# Thioredoxin from *Ditylenchus dipsaci*: design review of an antibody Fv

Target, thioredoxin: MVVLEPKDTDEFEKILKNASKSKQMVVVDFFATWCGPCRMMGPKFHKMAEQYAEMIFVKLDVEEHEELVGEYDVKVMPTFVFIKNNDQVEMIEGNNEADLRAALEKHHK

Starting antibody, heavy and light variable domains: VH: QVQLQQPGAELVKPGASVKLSCKASGYTFTSRNMNWVKQRPGQGLEWIGNINLKIGTTNYNEKFKRKATLTVDTSSSTAYMQLSSLTSDDSAVYYCVRLVQGEGVYFYWGQGTLVTVSA VL: DIVMTQAAPSVSVTPGESVSISCRSSKSYVEGGGISFLYWFLQRPGQSPQLLIYRISDRASGVPDRFSGSGSGTAFTLRISRVEAEDVGVYYCLQRLGGLYTFGAGTKLELK

Computed backbone of the complex, before any changes:
């Protein structure tokens, strides 16, 4: 599946609304283009989107999303947030691929 | 359009507590954080902390951790800040503030509550 | 703990001239990959603060282009060209870093 890149909060909320209707998990990668660990995780995140096609994968450039960075209390990069039914259910801080894969398997249907 | 409604003034005695309210209206819950800012007369702005109005998670400026307690009543869309053990240093205007992002970034400020601590 | 320093408590400027206001953040952030946002506000007498600049250099809605922001790292500048009487007030920088917000102490702009 394609990793989605909403332009603003309204587009992101449309993604969450649609995912909630379909009972799908949303997985969000908070990143910056200058962030080295984010660059390492980016290709892996895209591969995970193909592997977990029932989930919705989203990436958000933190420099363009002050509101969402604040809403999810994002402090470091990369940060991965799992959202089910409009609620955050898990957060993984840093480039911890093992924890990210464990969370994907935990929430996998 | 976002509106944050605060009472205009509170007169309180030293050693007491006061609970300030901020009622939110006119927006979606796109951003659920409510920030609180202190300004003493003739002085600068100080960020106190914020609270997520949906889940109640808080962040505090270390300077205010023992002074301020942030809570929320989601049914009335009202945020609260309780200030304890009041002294004259607590006399200030207290603003509630929301950051909202659409085509740009917006900060919506309440009118502020003037707290006066007087013997 | 982040400290935001506006070294000048006030500046005086002749109407029609330009002025710059500086803001410097403390550099120490222990964890790598921290997220930082930088804003500038104007507070006119008797009013709540008005956002001028976000993301270091982006003008807020309705802010004239004679206001501009710049900077990187720990040093930031607000420039006001062709200063008008309505620009009088106190200018604050604000940083969000690590989930916490910190204001500078403010710089008062006065007309000569």
């Amino acid at each position: 599946m394609v990793v989605l890149e909403p332009k603003d909060t309204d587009e992101f909320e449309k993604i969450l609304k649609n995912a909630s209707k379909s009972k799908q998990m949303v997985v969000v990668d908070f990143f910056a283009t200058w962030c080295g660990p984010c660059r390492m995780m980016g290709p892996k995140f895209h591969k995970m989107a193909e592997q977990y096609a029932e989930m919705i994968f989203v990436k958000l450039d933190v420099e363009e999303h002050e509101e969402l960075v604040g809403e999810y209390d994002v402090k470091v990069m990369p940060t991965f947030v799992f959202i089910k039914n409009n609620d955050q259910v898990e957060m993984i801080e840093g480039n911890n691929e093992a924890d990210l894969r464990a969370a994907l398997e935990k929430h996998h249907k | 359009q976002v509106q944050l409604q605060q009472p205009g003034a509170e007169l309180v005695k030293p050693g007491a507590s006061v609970k300030l309210s901020c009622k939110a209206s006119g927006y979606t819950f796109t951003s659920r954080n409510m920030n609180w800012v202190k300004q003493r007369p003739g002085q600068g702005l100080e960020w106190i902390g914020n609270i997520n109005l949906k889940i109640g998670t808080t962040n505090y400026n270390e300077k205010f951790k023992r002074k301020a307690t942030l809570t929320v009543d989601t049914s009335s869309s009202t945020a609260y800040m309780q200030l304890s053990s009041l002294t004259s240093d607590d006399s200030a205007v207290y603003y509630c503030v929301r950051l909202v992002q659409g085509e740009g970034v917006y900060f919506y400020w309440g009118q502020g509550t003037l707290v006066t601590v007087s013997a | 703990d982040i400290v935001m320093t506006q070294a000048a408590p006030s500046v005086s400027v002749t109407p029609g001239e330009s002025v710059s206001i500086s803001c410097r953040s403390s550099k120490s952030y222990v964890e790598g990959g921290g997220i930082s946002f930088l804003y500038w506000f104007l507070q006119r007498p008797g009013q709540s603060p008005q956002l001028l600049i976000y993301r270091i250099s982006d003008r807020a809605s309705g802010v004239p282009d004679r206001f501009s922001g710049s900077g990187s790292g720990t040093a930031f500048t607000l420039r006001i060209s062709r200063v008008e009487a309505e620009d009088v007030g106190v200018y604050y920088c604000l940083q969000r870093l690590g989930g916490l917000y910190t204001f500078g102490a403010g710089t008062k702009l006065e007309l000569k």

Every structure and every verdict on binding here is computed, not measured at the bench. Residues are numbered sequentially along each chain as shown.

## Heavy CDR-H3 and light CDR-L1 over the target's E64–E67 stretch

The first round pairs heavy Q101E with light G98V. Computed binding goes down sharply, and the starting design stays the current lead. In that lead, the heavy Q101 side chain hydrogen-bonds to the backbone of target E64, E66 and E67, and lies against H65. The variant has no reliable modelled pose. A negative charge among so many acids is a likely problem, though light G98V, beside target K75, changes too.

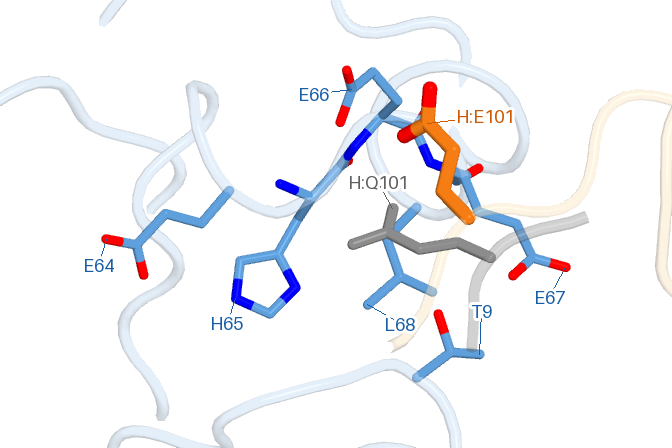
Heavy Q101E, old side chain gray and new one orange, laid onto the earlier pose beside target E64, H65, E66 and E67 in blue. In every panel, a dashed line is a polar contact in that particular model; the text follows the consensus of the predictions, so the two can differ.

Next come heavy L99V and light F37I, and the pair is expected to hurt badly. The current lead is unchanged. Heavy L99 covers target E66 and E67, while light F37 sits against V62, E66 and V69. Both replacements are smaller, which probably leaves these surfaces less well filled, but the new contacts cannot be modelled with confidence.

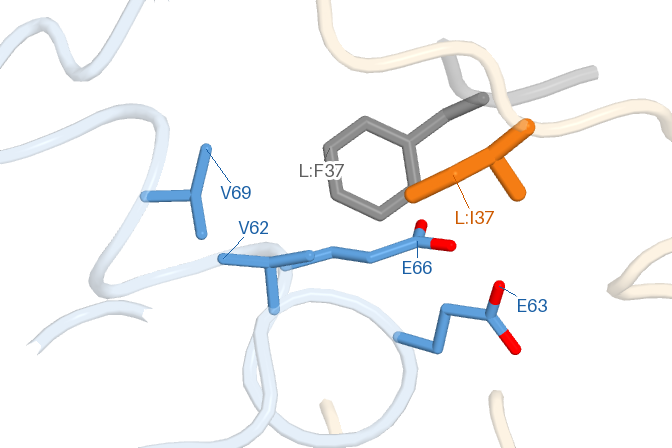
Light F37I beside target V62, E63, E66 and V69.

Heavy L99I with heavy G102A is likewise predicted to bind far more weakly, so neither mutation is kept. Isoleucine is as greasy as leucine but branches differently, so side-chain shape may matter over E66 and E67. Heavy G102 only grazes target D8 in the lead. No trustworthy pose shows what either new residue does.

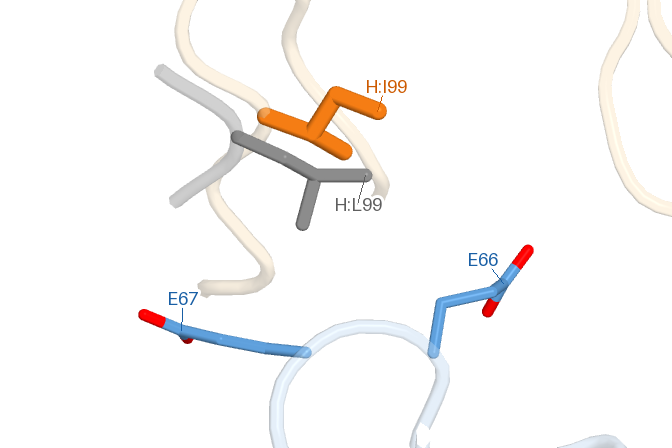
Heavy L99I beside target E66 and E67.

The following round joins heavy Q101H to light G98P. Computed binding falls a long way and the lead stands. Histidine is polar, but its ring has a different shape from glutamine's side chain and may not keep the same bonds to the E64, E66 and E67 backbone. Light G98P adds a rigid residue near K75, and the uncertain pose cannot separate the two effects.

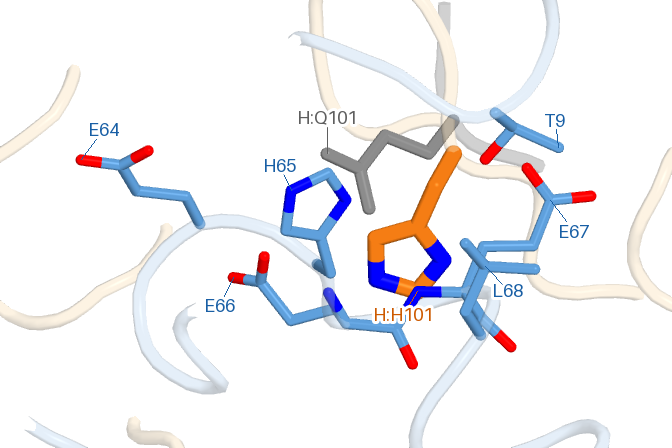
Heavy Q101H laid onto the earlier pose, with target E64, H65, E66 and E67.

Heavy V100N and heavy Q101S change neighbouring positions. Together they are expected to hurt greatly, and the lead is retained. Serine is much shorter than glutamine, so it probably cannot span the same set of backbone bonds. Heavy V100 makes only slight contact with target E67, and the asparagine's new position is unresolved.

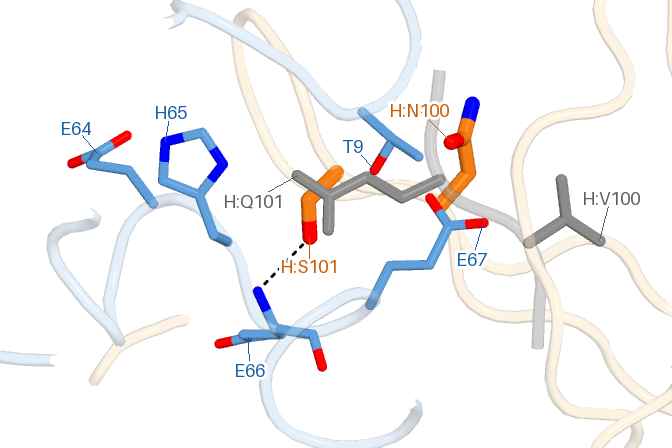
Heavy Q101S and heavy V100N beside target E64, H65, E66 and E67.

## Heavy CDR-H1 along the target's acidic helices

This round combines heavy S31N, heavy R32L and light G32L. The triple variant is predicted to bind much more weakly and is dropped. In the lead, heavy S31 makes a backbone hydrogen bond to target E67, and heavy R32 forms a salt bridge with E71. Leucine has no charge with which to replace that bridge. Light G32 lies at the edge, near V76. With three changes and no dependable pose, the loss has no single owner.

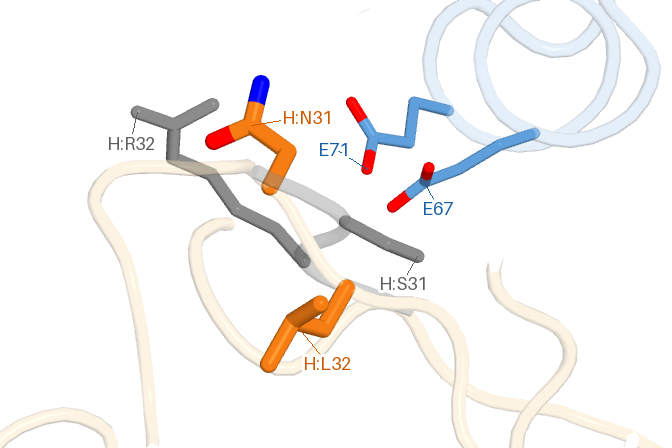
Heavy S31N and heavy R32L beside target E67 and E71.

Heavy N33G and light Y39P come next, and computed binding again drops steeply. The lead does not change. Heavy N33 uses its side chain to hydrogen-bond to the backbone of target G70; glycine has no side chain to do so. Light Y39 has only marginal contact with E66, but proline could also disturb its loop. The prediction leaves the new arrangement unclear.

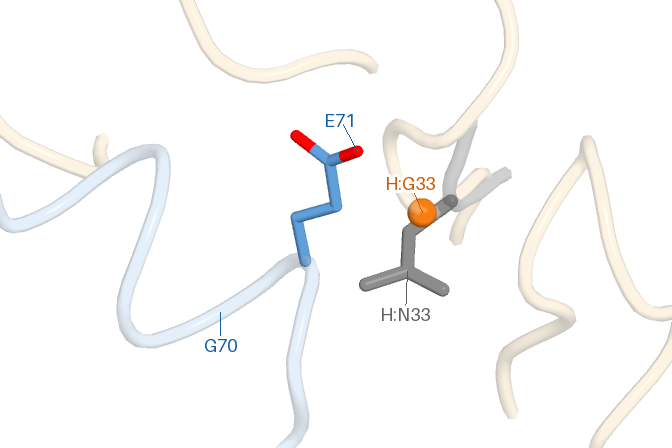
Heavy N33G beside target G70 and E71.

Heavy S31K, heavy N59R and heavy G102R add three positive charges at once. The set is expected to hurt, though less severely than the preceding rounds, and is not carried forward. Heavy S31 faces E67, N59 lies near D73 and K75, and G102 is close to D8. Opposite charges might seem favorable here, yet no confident contacts form in the model, and the reason for the loss stays open.

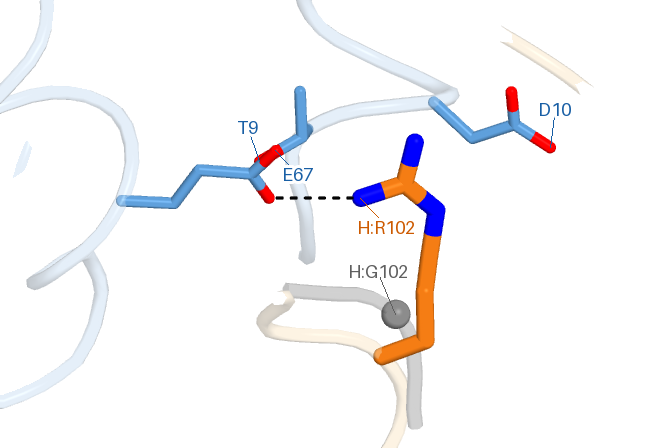
Heavy G102R beside target T9, D10 and E67.

With heavy R32H and heavy L99N, the design is predicted to bind far more weakly, leaving the lead in place. Heavy R32 pairs with target E71 through charge, and L99 covers E66 and E67. Asparagine is more polar than leucine and probably a poorer cover for that surface. Neither new side chain is placed reliably, so the share of each is unknown.

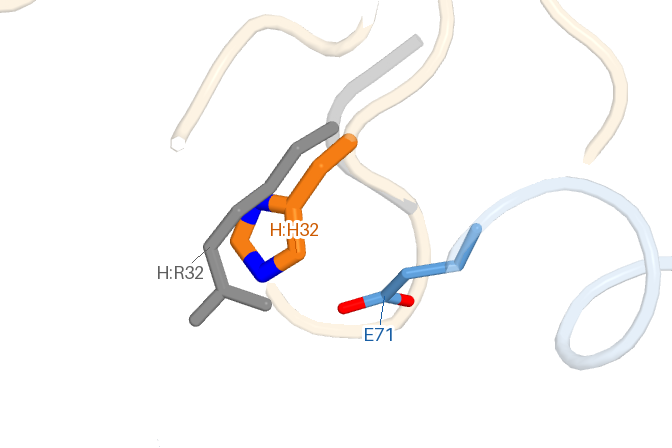
Heavy R32H beside target E71.

Heavy T30N and heavy V105H follow, with a large fall in computed binding. Both are set aside. Heavy T30 hydrogen-bonds to target E13 and rests against it, while V105 lightly meets E66. Asparagine can also hydrogen-bond, so the known contacts do not explain the size of the loss, and the variant's own are not resolved.

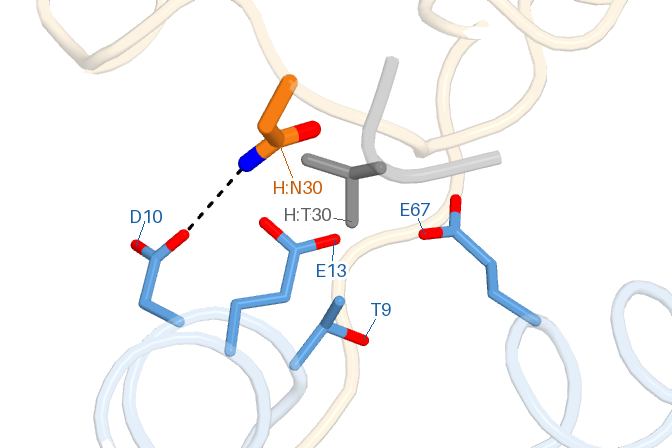
Heavy T30N beside target T9, D10, E13 and E67.

## Heavy CDR-H3 at D8 and D10, light CDR-L3 at K75

Heavy G102S is now paired with light G98V. The pair is expected to help, and both mutations enter the current lead. Heavy S102 gains a hydrogen bond to target D10, where glycine only brushed D8. Light V98 now rests against K75. Nearby, heavy F29 meets E13, heavy E103 makes a backbone hydrogen bond to D8, and light F37 reaches E63. Serine's small polar side chain plausibly suits the acidic patch, but the gain belongs to the pair.

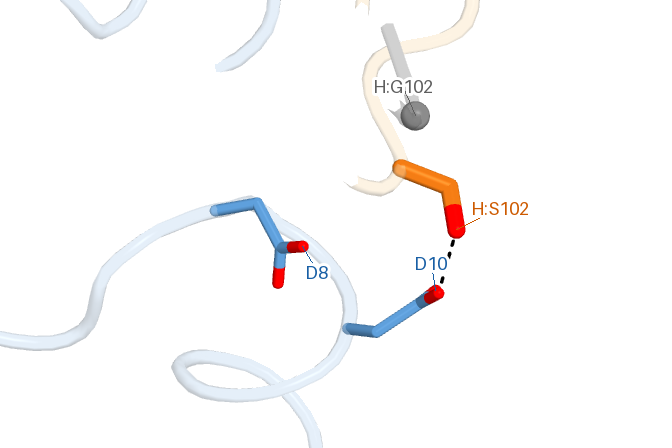
Heavy G102S beside target D8 and D10.

## The E67–G70 helix and the V62–M77 pocket

From this new lead, heavy N33F and heavy L99A are predicted to bind far more weakly together, so the lead holds. Heavy F33 lies against target G70 but gives up asparagine's bond to its backbone. Heavy A99 keeps only a trace of contact with E67, probably because it is so small. Heavy S31 gains a bond to E67, yet heavy F29 leaves E13 and heavy K54 loses its bond to the N86 backbone.

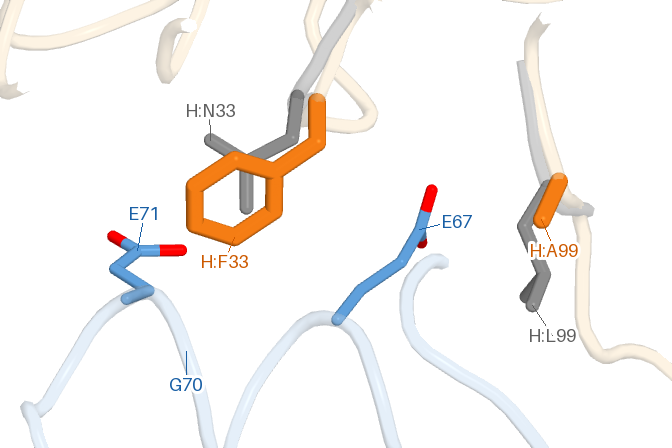
Heavy N33F and heavy L99A, with the old binder laid onto the new pose, beside target E67, G70 and E71.

On the light chain, I35E and R96I send computed binding down by a wide margin, and neither survives. Light I35 nestles among target V62, V69, V74, K75 and M77. A charged glutamate is likely a poor match for so greasy a pocket. Light R96 touches V69 and G70 only lightly, and the variant's pose is too uncertain to show its effect.

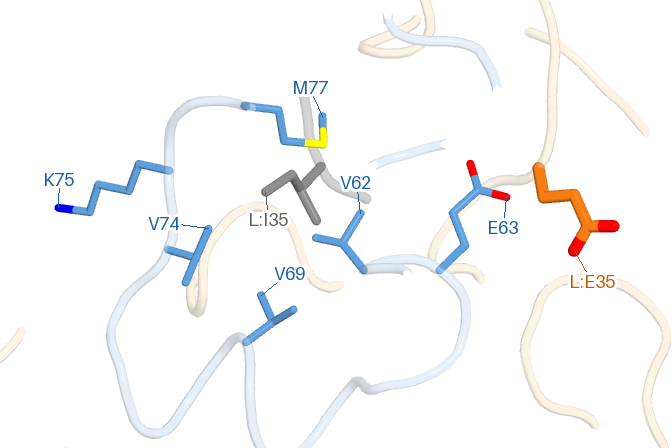
Light I35E laid onto the earlier pose beside target V62, V69, V74, K75 and M77.

## Heavy CDR-H1 and CDR-H2 across the acidic face

Heavy F29H and heavy S31G are predicted to bind more tightly as a pair, and become part of the current lead. Phenylalanine touches only target E13, whereas H29 lies against T9 and E13 and hydrogen-bonds to D10 and E67. Histidine's polar ring probably suits these acids better. Heavy G31 gives up serine's bond to E71, and heavy Q101 loses one to the E67 backbone, so the gain comes despite some losses.

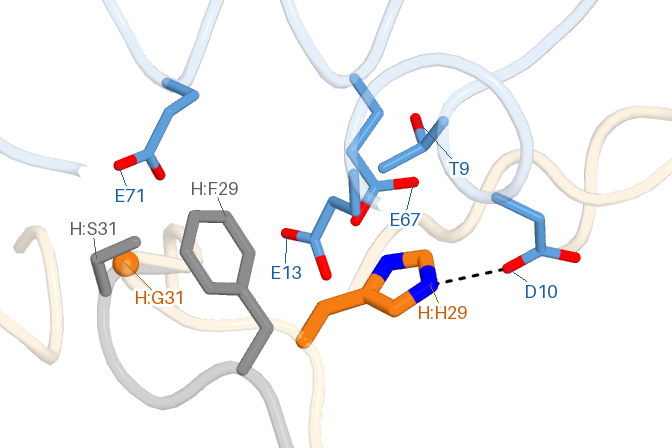
Heavy F29H and heavy S31G beside target T9, D10, E13, E67 and E71.

Heavy N52Q, heavy G56R and light G34S arrive together. Computed binding goes up, and all three are carried forward. Heavy Q52 trades asparagine's hydrogen bond to target E71 for contact with both E71 and D73, as its longer side chain may allow. Heavy R56 has no steady target contact, and light S34 only skims target W34 and M77. Heavy I55 now meets Y72 and Q88, and T57 bonds to D73. In exchange, heavy T30, R32 and N33 lose bonds to E13, E71 and G70.

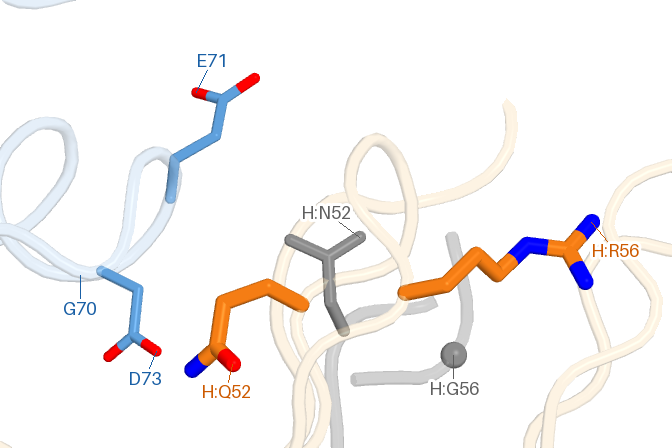
Heavy N52Q and heavy G56R beside target G70, E71 and D73.

## Return to the heavy CDR-H3 core and its neighbours

Heavy I55L, heavy V100G and heavy Q101E are expected to hurt, and the lead remains as it was. Heavy L55 keeps isoleucine's contacts with target Y72 and Q88, and position 100 still makes only slight contact with E67. Heavy E101 retains several backbone bonds but brings its negative charge close to E66, a plausible source of repulsion. A new salt bridge from heavy R98 to E67 does not rescue the set.

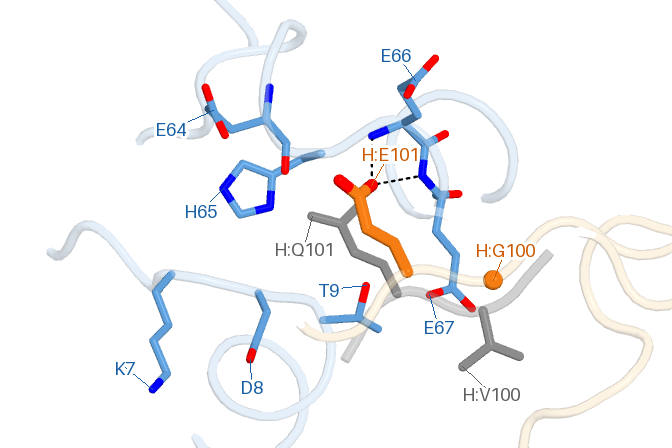
Heavy Q101E and heavy V100G beside target E64, H65, E66 and E67.

Heavy N59Y with heavy L99F is predicted to bind much more weakly and goes no further. Tyrosine keeps asparagine's bond to target D73 but not the one to K75. Phenylalanine still covers E66 and E67, though its bulk may fit less well. Around them, heavy K54 leaves the N86 backbone for a salt bridge with E13, I55 loses Q88, and T57 loses D73.

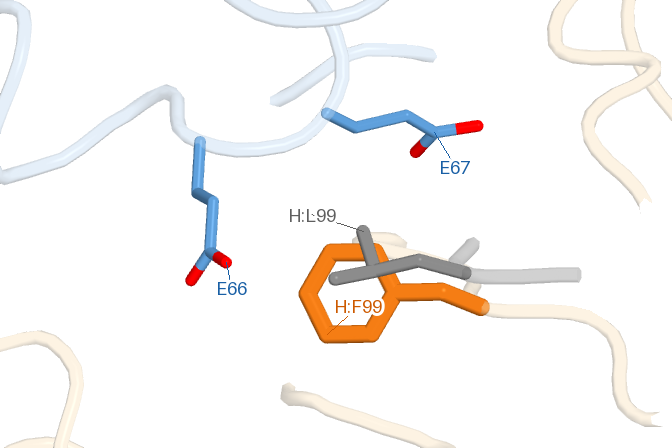
Heavy L99F beside target E66 and E67.

Heavy R32G and light Y54F leave computed binding about level, so they do not replace the lead. Arginine's salt bridges to target E13 and E71 vanish, leaving a backbone hydrogen bond from G32 to E71. Light F54 meets E66 as faintly as tyrosine did. Light G33 and I35 gain backbone bonds to M77 and K75, while heavy S102 and E103 lose theirs to D10 and D8. These exchanges may offset one another.

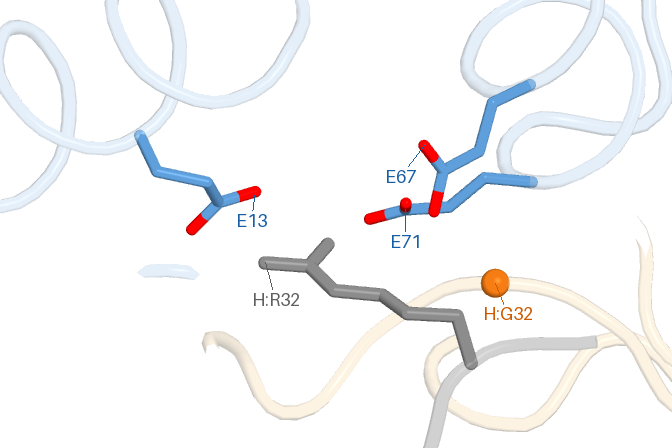
Heavy R32G beside target E13, E67 and E71.

The best design overall is the lead set by heavy N52Q, heavy G56R and light G34S, which also carries heavy G102S, F29H and S31G and light G98V. It is predicted to bind far more tightly than the starting antibody.

Final antibody, heavy and light variable domains: VH: QVQLQQPGAELVKPGASVKLSCKASGYTHTGRNMNWVKQRPGQGLEWIGNIQLKIRTTNYNEKFKRKATLTVDTSSSTAYMQLSSLTSDDSAVYYCVRLVQSEGVYFYWGQGTLVTVSA VL: DIVMTQAAPSVSVTPGESVSISCRSSKSYVEGGSISFLYWFLQRPGQSPQLLIYRISDRASGVPDRFSGSGSGTAFTLRISRVEAEDVGVYYCLQRLVGLYTFGAGTKLELK

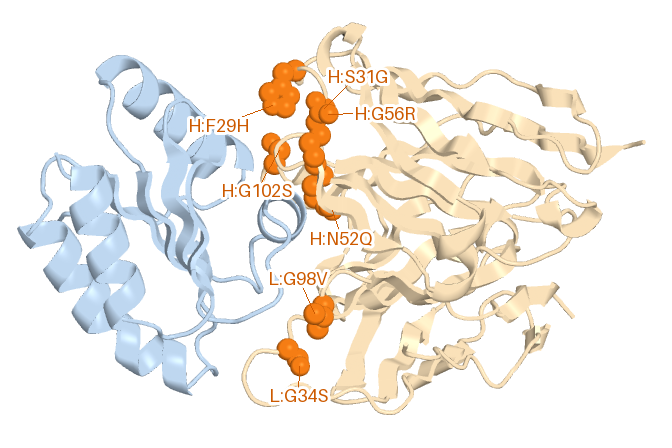
The whole final complex, target pale blue and binder pale orange, with side chains that differ from the start as orange spheres.

## What this target wants from a binder

The predictions favor a greasy core framed by polar and positive groups. Heavy L99 should stay leucine over target E66 and E67: smaller, polar, differently branched and aromatic replacements all sit in losing combinations. Heavy Q101 is best left as a long, uncharged side chain able to bond to the backbone of that stretch; glutamate, histidine and serine all accompany losses. On the light chain, I35 and F37 fill the surface around V62, and R55, never varied here, pairs with E66.

Around this core, the predictions favor small or polar groups facing the acids, such as heavy H29 and S102, with heavy Q52 along E71 and D73 and light V98 against K75. These gains come from combinations, so their individual worth is unsettled. Heavy R32 is less clear: leucine and histidine appear in large losses, yet glycine, alongside light Y54F, costs almost nothing.

The main things to avoid are negative charge near E64–E67 or in the V62–M77 pocket, and trimming the large greasy side chains. Extra positive charge is no sure remedy, despite all the acids.